# Designing a nanobody against a DUF1902 protein

The target is a DUF1902 domain-containing protein from Promicromonospora.

Target sequence: MTTYAVIAYQSEQRWTLHAVGVPGAIARAALLDDAESALRELLSRLTAEDADTIAIDLAPMPGPWGFD

Starting nanobody, numbered sequentially along the chain: EVQLVESGGGLVQPGGSLTLSCAASGFTSSIILTAWYRQAPGKKRELVAGIFDEGYIFYMDSVKGRFTISRDNAKNSVYLQMNSLRAEDTAVYYCAAISNVRNLRFDYWGQGTLVTVSS

Predicted structure:
């Protein structure tokens, strides 16, 4: 199982997820769950891994203030 | 460690333009995301735009179509071209960077540069 760090933010009422360290691993959808599923499928294609073996560790973009 | 210094702020009339610069030094190759935030008096700091190290760029809805972010890797600098400025763009603008994949937090912030849009 490979775990990917993923930065997530919302713009234009759509979520954008970006997997760190994988060029081109960017997915967008109106619902976060849909964007995550799309990203998992994309990562599977880019890395030749089975989608079921891919884990996503989401790190939402900080709000106006950073988090501790 | 990464250090960030903003420049380019000033006074401009509505409809005008400014270019902000964010110069990075230190372990700049470890930067994975550089973003611009802004804070107007009495308001919370808000995300404006960002650029990932591989070149993906995003903008918040309030600035899309008016602001353009770019990067010059030879100068370790990120730029924010601001066009069609409005009074509500008045704020201190900060550049910030994420360089720790383990925590994905903006650990590095510049001192800020003031942009005033006023007649």
């Amino acid at each position: 199982m490979t775990t990917y760090a993923v930065i997530a933010y919302q713009s234009e009422q759509r979520w954008t997820l970006h997997a760190v360290g994988v060029p081109g691993a960017i997915a967008r959808a109106a619902l976060l769950d849909d964007a995550e599923s799309a990203l998992r499928e994309l990562l599977s294609r880019l890395t030749a891994e089975d989608a079921d073996t891919i884990a996503i560790d989401l790190a939402p973009m900080p709000g106006p203030w950073g988090f501790d | 460690e990464v250090q960030l210094v903003e420049s380019g702020g000033g006074l401009v009339q509505p409809g005008g333009s400014l270019t902000l610069s964010c110069a990075a030094s230190g372990f700049t190759s470890s930067i994975i995301l550089t973003a611009w935030y802004r804070q107007a008096p009495g308001k919370k700091r808000e995300l404006v735009a960002g650029i990932f190290d591989e070149g993906y760029i995003f903008y918040m809805d309030s600035v899309k179509g008016r602001f353009t972010i770019s990067r010059d890797n030879a100068k370790n600098s990120v730029y924010l071209q601001m066009n069609s400025l409005r009074a509500e763009d008045t704020a201190v603008y900060y550049c910030a960077a994420i360089s720790n994949v383990r925590n994905l937090r903006f650990d590095y912030w510049g001192q800020g540069t003031l942009v005033t849009v006023s007649s």

All structures and binding effects here are computed predictions, not experimental findings.

## L33V

The first substitution shortens Leu33, in the binder's CDR1 loop, to valine. The starting design has no reliable placement on the target, so leucine's contacts are unknown. Does the binder now bind more or less avidly?

More avidly, the prediction says, and this design becomes the running best. Val33 rests against target Met61, where a compact hydrophobic side chain may fit more easily.

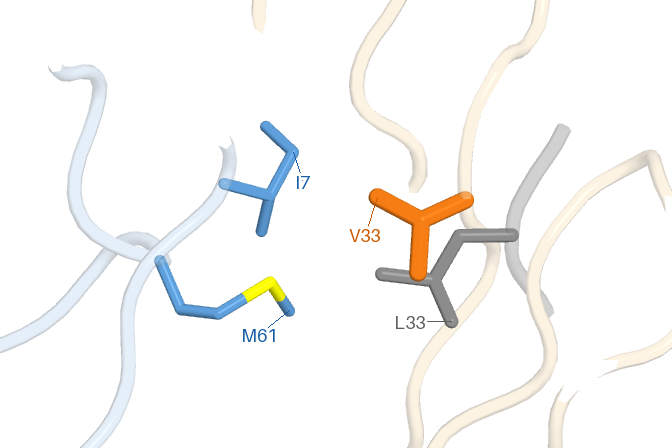
L33V near target Ile7 and Met61, with the old side chain gray, the new one orange and target residues blue. The close-ups each come from a single predicted structure, whose polar contacts are dashed; the text counts only contacts that most of the models share.

## F52Y and D107I

Phe52 in CDR2 lies against target Ile7 and His18, while Asp107 in CDR3 grazes target Pro62. True or false: with tyrosine and isoleucine in their places, the binder falls behind the running best.

True; predicted binding is far weaker, and both substitutions are dropped. No dependable complex emerges, so contacts cannot show which is responsible.

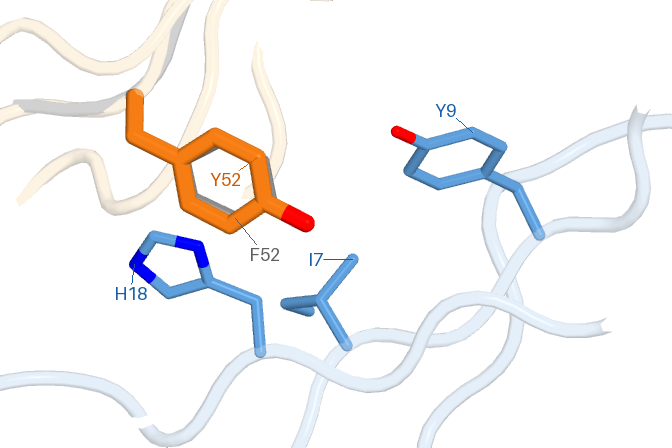
F52Y overlaid on the earlier design's pose, beside target Ile7, Tyr9 and His18.

## I32P and R105K

Ile32 in CDR1 touches target Ile7 and Val20. Arg105 in CDR3 hydrogen-bonds to the target backbone at Ala59 and Pro60. Can you tell whether substituting proline and lysine gains or loses affinity?

It loses predicted affinity, and the binder's placement becomes uncertain. Proline may strain the loop, or lysine may fail to reproduce arginine's hydrogen bonding.

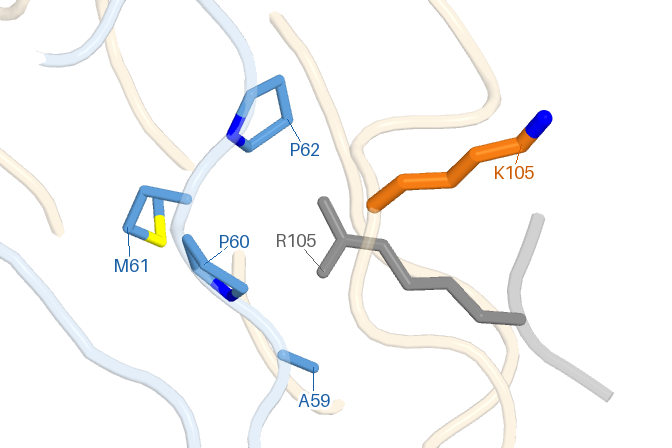
R105K overlaid on the earlier design's pose, with target Ala59, Pro60, Met61 and Pro62.

## E54D and D107H

Glu54 in CDR2, hydrogen-bonded to target His18, shortens to aspartate. Binder Asp107, at the edge of target Pro62, becomes histidine. Is binding tighter or looser?

Tighter, in the model, and both substitutions carry forward. Asp54 keeps the hydrogen bond, and His107 settles against Pro62. Binder Leu104 gains target Ala5 and Ala59, binder Arg105 switches its backbone bonding to target Leu58, and binder Ile32 leaves target Ile7. Either the less flexible acid or the ring against proline could explain the gain.

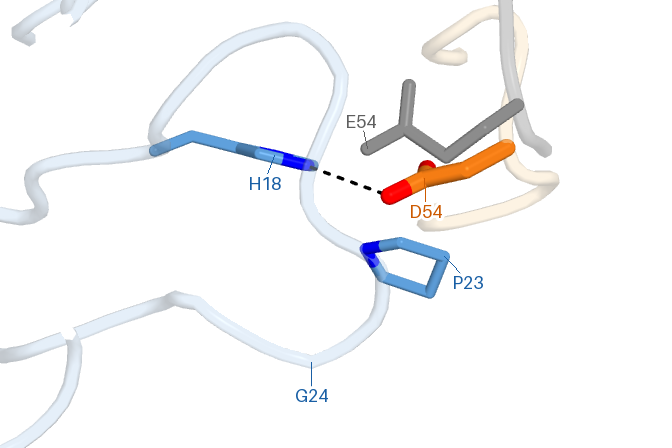
E54D beside target His18, Pro23 and Gly24.

## D54S

Serine replaces binder Asp54, the hydrogen-bond partner of target His18. True or false: this design binds less well than the running best.

True, as predicted, so aspartate stays. Ser54 only brushes His18. Binder Ile32 regains target Ile7, but the binder loses its Leu104 packing and its bond to target Leu58. Serine's hydroxyl seems a poor stand-in for a carboxylate here.

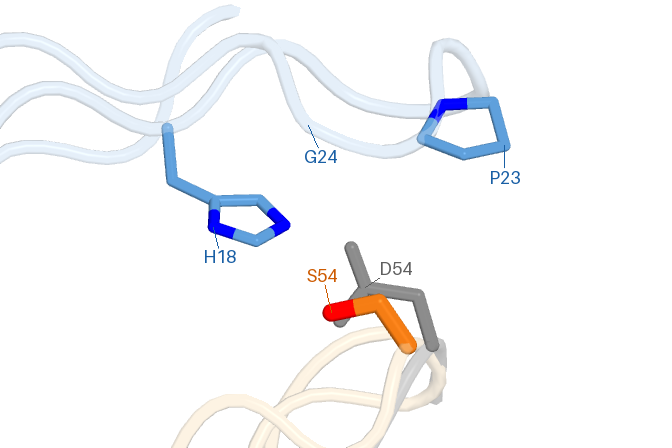
D54S with target His18, Pro23 and Gly24.

## V33Y and F58W

Binder Val33 now lightly touches target Ile7 and Met61, and Phe58 in CDR2 leans on target Tyr9 and Met61. Would you expect enlarging them to tyrosine and tryptophan to gain or lose affinity?

Computed affinity falls sharply. Tyr33 presses on Ile7 and Met61, Trp58 trades Met61 for target Ser11, and the binder shifts, drawing its Met60 away from target Tyr9 and Ser11. The added bulk probably disturbs the fit.

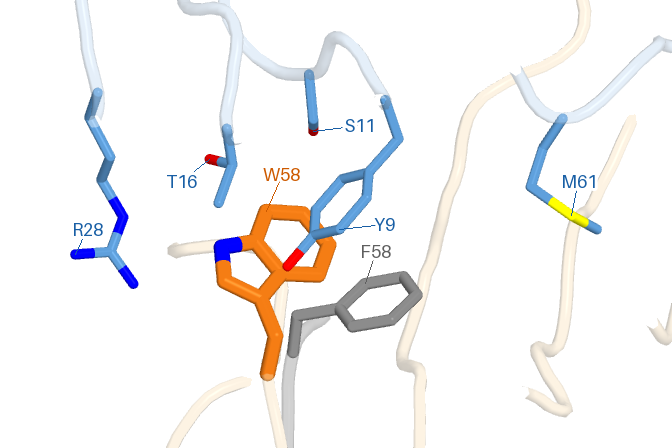
F58W among target Tyr9, Ser11, Thr16, Arg28 and Met61.

## I32N and Y56V

Binder Ile32 contacts target Val20. Tyr56 in CDR2 lies against target His18 and Ile26 and hydrogen-bonds to target Arg28. With asparagine and valine there, does the binder hold on more or less avidly?

Much less avidly, by prediction. Both new residues keep the old packing partners, but the Arg28 bond disappears, as does binder Leu104's packing. Losing tyrosine's reach may matter, as may placing a polar amide against Val20.

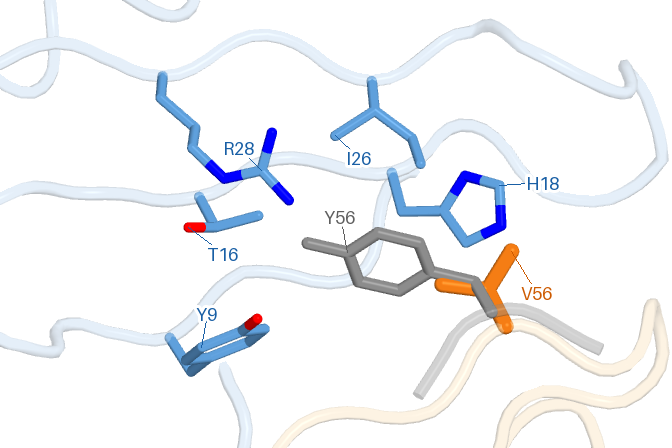
Y56V amid target Tyr9, Thr16, His18, Ile26 and Arg28.

## I32Y and I98V

Binder Ile32, against target Val20, becomes tyrosine. Ile98 in CDR3, just reaching target Ile7, becomes valine. True or false: the binder no longer matches the running best.

True; it is expected to bind less well. Both positions keep their contacts, which leaves no local explanation. The cost may be indirect, since binder Leu104 leaves target Ala5 and binder Arg105 releases target Leu58.

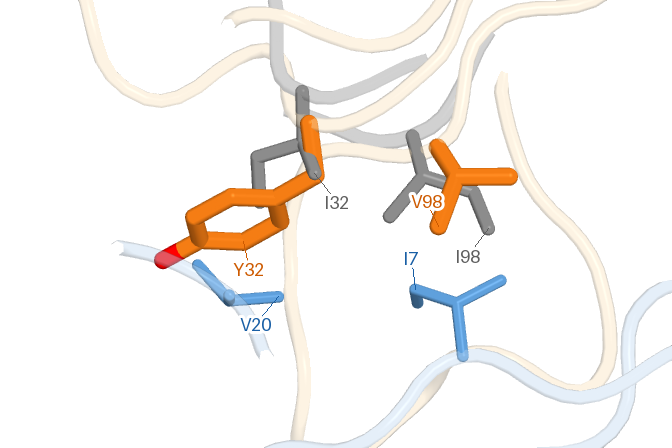
I32Y and I98V with target Ile7 and Val20.

## F52W and D54E

Binder Phe52, against target Ile7 and His18, grows to tryptophan, while binder Asp54, bonded to His18, returns to glutamate. Could you say whether affinity rises or falls?

Predicted affinity falls a long way. Yet Trp52 adds contact with target Val20 and a hydrogen bond to His18, and Glu54 remains bonded. The contacts do not explain the loss, though crowding around His18 is possible.

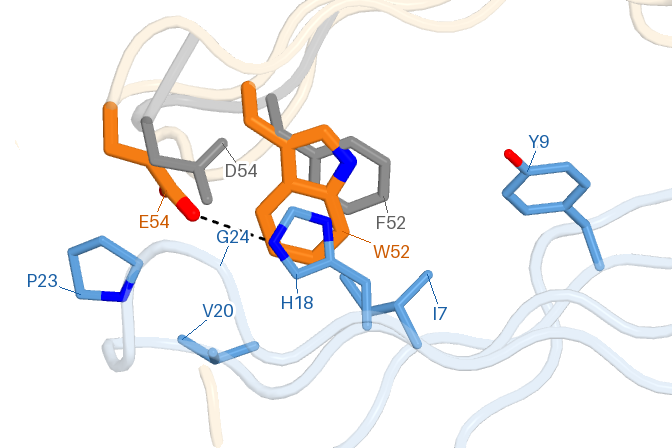
F52W and D54E near target Ile7, Tyr9, His18 and Val20.

## D54K and Y56R

Binder Asp54 and Tyr56 both engage target His18, and Tyr56 also meets target Ile26 and Arg28. With lysine and arginine in their places, is binding stronger or weaker?

Far weaker, in the model, with no convincing bound arrangement. Positive charges plausibly suit this patch badly, since lysine cannot accept a hydrogen bond as aspartate does and Arg56 could repel Arg28.

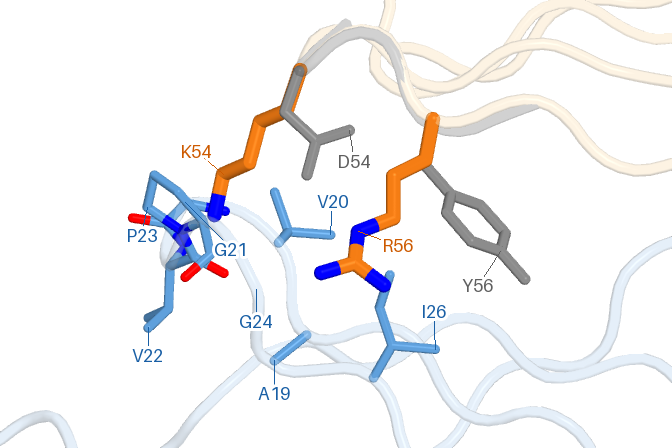
D54K and Y56R overlaid on the earlier design's pose, near target Ala19 through Gly24 and Ile26.

## Y56Q and H107L

Glutamine replaces binder Tyr56 beside target His18, Ile26 and Arg28, and leucine replaces binder His107 on target Pro62. True or false: binding suffers relative to the running best.

True; predicted binding drops steeply, and the binder cannot be placed reliably. Both substitutions remove a flat ring, and either ring may be important for packing.

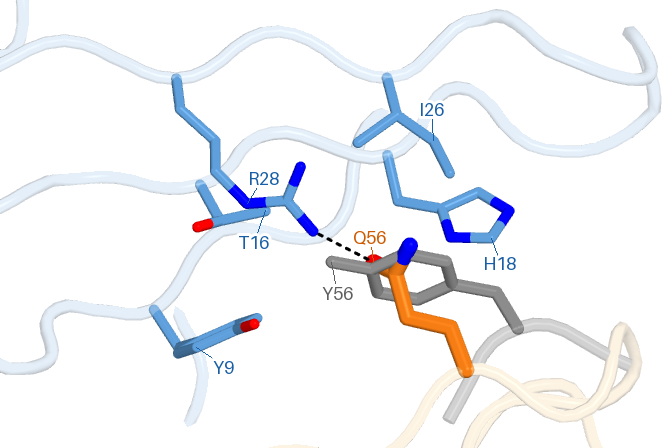
Y56Q with target Tyr9, Thr16, His18, Ile26 and Arg28.

## V33L

Binder Val33, skimming target Ile7 and Met61, reverts to leucine. Can you judge whether this design gains or loses affinity?

It loses a great deal of predicted affinity, so valine stays. Leu33 meets both residues more fully, and new contacts appear, including a bond from binder Tyr56 to target Tyr9. However, binder Leu47, Met60 and Arg105 lose their links to target Tyr9, Ser11 and Leu58, respectively. A longer side chain here seems to disrupt the fit elsewhere.

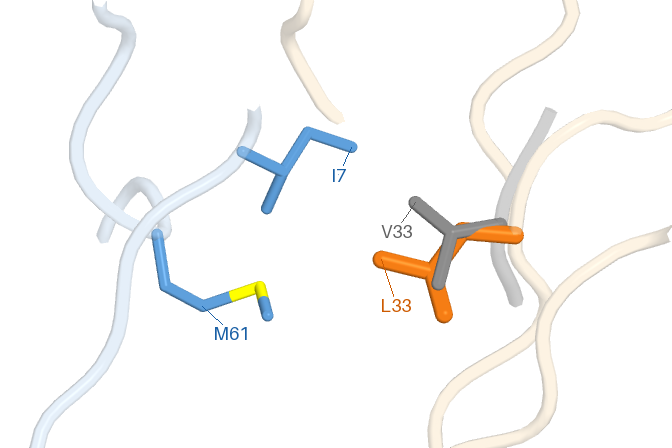
V33L beside target Ile7 and Met61.

## F52S and S99A

Binder Phe52, resting on target Ile7 and His18, shrinks to serine. Ser99 in CDR3, which has no lasting target contact, becomes alanine. Does the binder bind more or less avidly?

More avidly, the model suggests, and both substitutions join the running best. Ser52 only grazes target Ile7, His18 and Val20, and Ala99 finds no steady partner. The binder shifts, bringing its Val33, Lys44 and Asp54 against target Ile7, Pro64 and Val20, respectively, while its Ile32 and Leu104 lose their packing. Removing the ring may let CDR2 settle closer, although alanine could contribute by shaping CDR3.

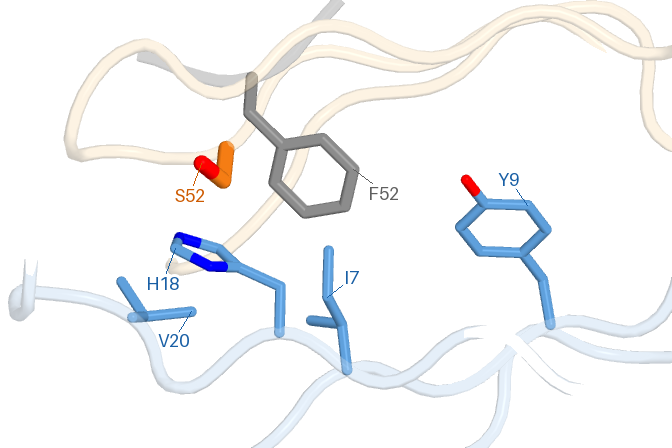
F52S among target Ile7, Tyr9, His18 and Val20.

## D54E and I98M

Binder Asp54 now nestles against target His18, Val20 and Gly21, hydrogen-bonding to His18 and the Gly21 backbone. Binder Ile98 contacts target Met61. True or false: glutamate and methionine here weaken binding.

True; computed binding is much poorer, with no trustworthy placement. Glutamate may be too long for this niche, but methionine could also be responsible.

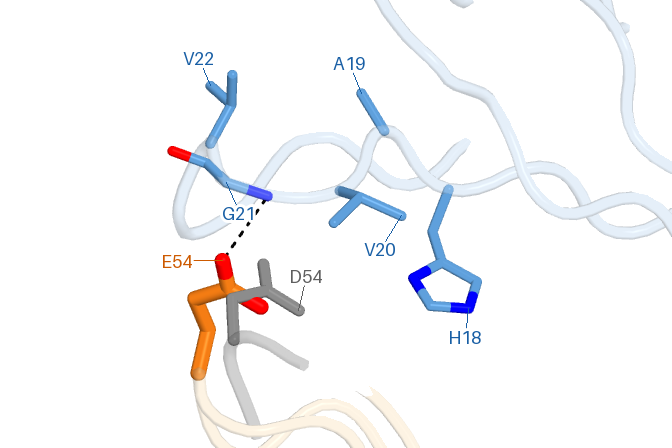
D54E beside target His18 through Val22.

## N100D

Asn100 in CDR3 makes glancing contact with target Ala5 and Asp57. Would you say aspartate gains or loses affinity relative to the running best?

It loses heavily in the prediction. Asp100 keeps no steady contact with the target. Because the side chain hardly changes size, repulsion from negatively charged Asp57 is a likely cause.

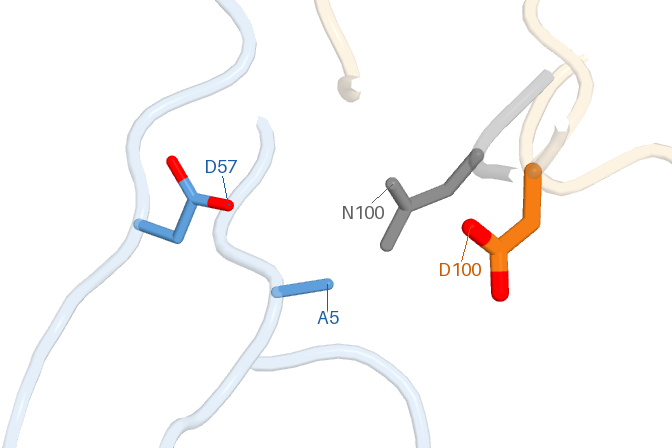
N100D with target Ala5 and Asp57.

## D54S

Serine again replaces binder Asp54, this time in its niche among target His18, Val20 and Gly21. Is binding tighter or looser?

Far looser, by prediction, and no well-defined complex remains. The penalty exceeds that of the earlier D54S, perhaps because aspartate now bonds to the Gly21 backbone as well as His18.

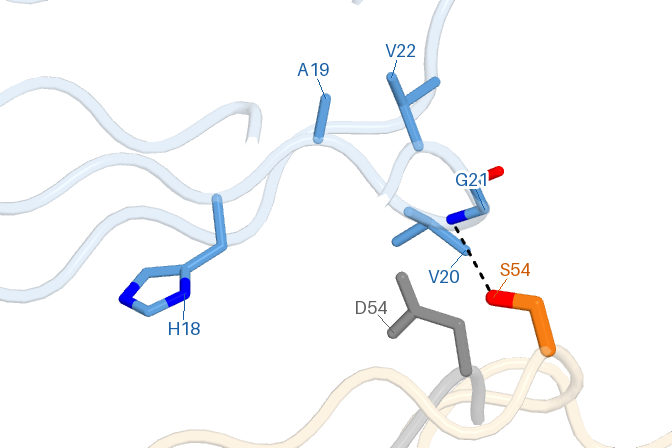
D54S alongside target His18 through Val22.

## Y56A and H107D

Binder Tyr56 now covers target Ile7, His18 and Ile26 and hydrogen-bonds to target Tyr9. Binder His107 sits on target Pro62. True or false: with alanine and aspartate there, the binder trails the running best.

True; modelled binding is far weaker, and the placement is unresolved. Stripping away ring packing probably hurts, though the two effects cannot be separated.

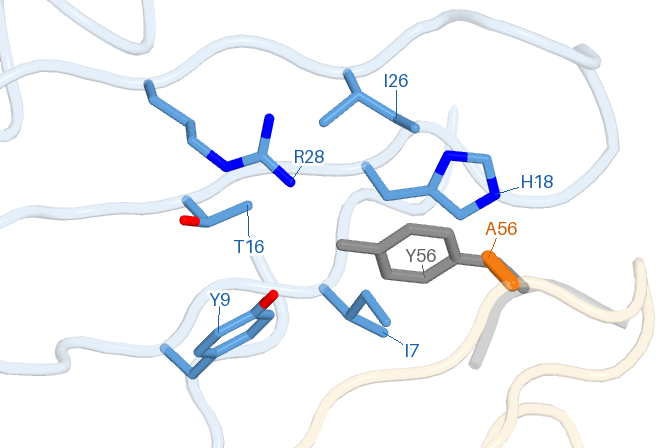
Y56A overlaid on the earlier design's pose, near target Ile7, Tyr9, His18 and Ile26.

## What the target wants from a binder

The best design overall carries L33V, F52S, E54D, S99A and D107H. It is predicted to bind far better than the start, through a confidently modelled interface.

Its sequence: EVQLVESGGGLVQPGGSLTLSCAASGFTSSIIVTAWYRQAPGKKRELVAGISDDGYIFYMDSVKGRFTISRDNAKNSVYLQMNSLRAEDTAVYYCAAIANVRNLRFHYWGQGTLVTVSS

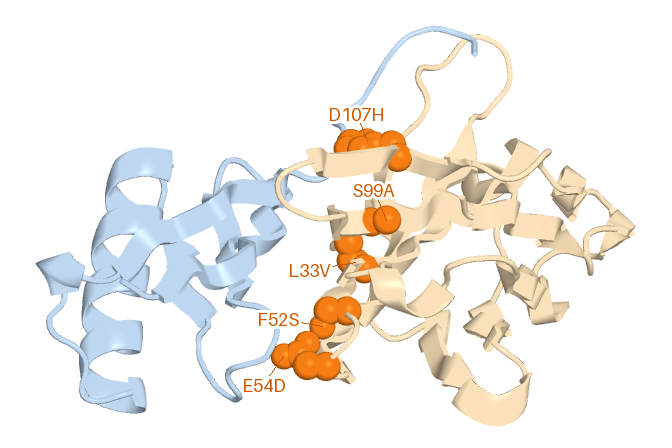
The whole final complex, with the target pale blue, the binder pale orange and side chains that differ from the start as orange spheres.

The predictions favor compact valine at binder position 33, against target Ile7 and Met61, and aspartate at 54, bonding to target His18 and Gly21. Single substitutions support both, and also favor neutral asparagine over aspartate at 100, near target Asp57.

Paired substitutions give less certain support to small serine at binder position 52, tyrosine at 56 over target His18 and Ile26, phenylalanine at 58 on target Tyr9 and Met61, and histidine at 107 on target Pro62. The same caution applies to binder Ile98, against target Met61, and binder Arg105, which ends up salt-bridged to target Asp57 and bonded to the target's Leu58 backbone.

The binder's framework, never varied here, also carries the modelled interface. Its Tyr37, Gln39, Lys44, Arg45 and Trp109 hold the target loop from Pro62 to Gly66, while its Leu47 and Met60 meet target Tyr9.

The predictions discourage extra bulk at binder positions 33, 52 and 58, positive charge at 54 and 56 together, negative charge at 100, and loss of the ring at 56. They favor side chains that fit the whole interface, even when larger ones would make more local contact.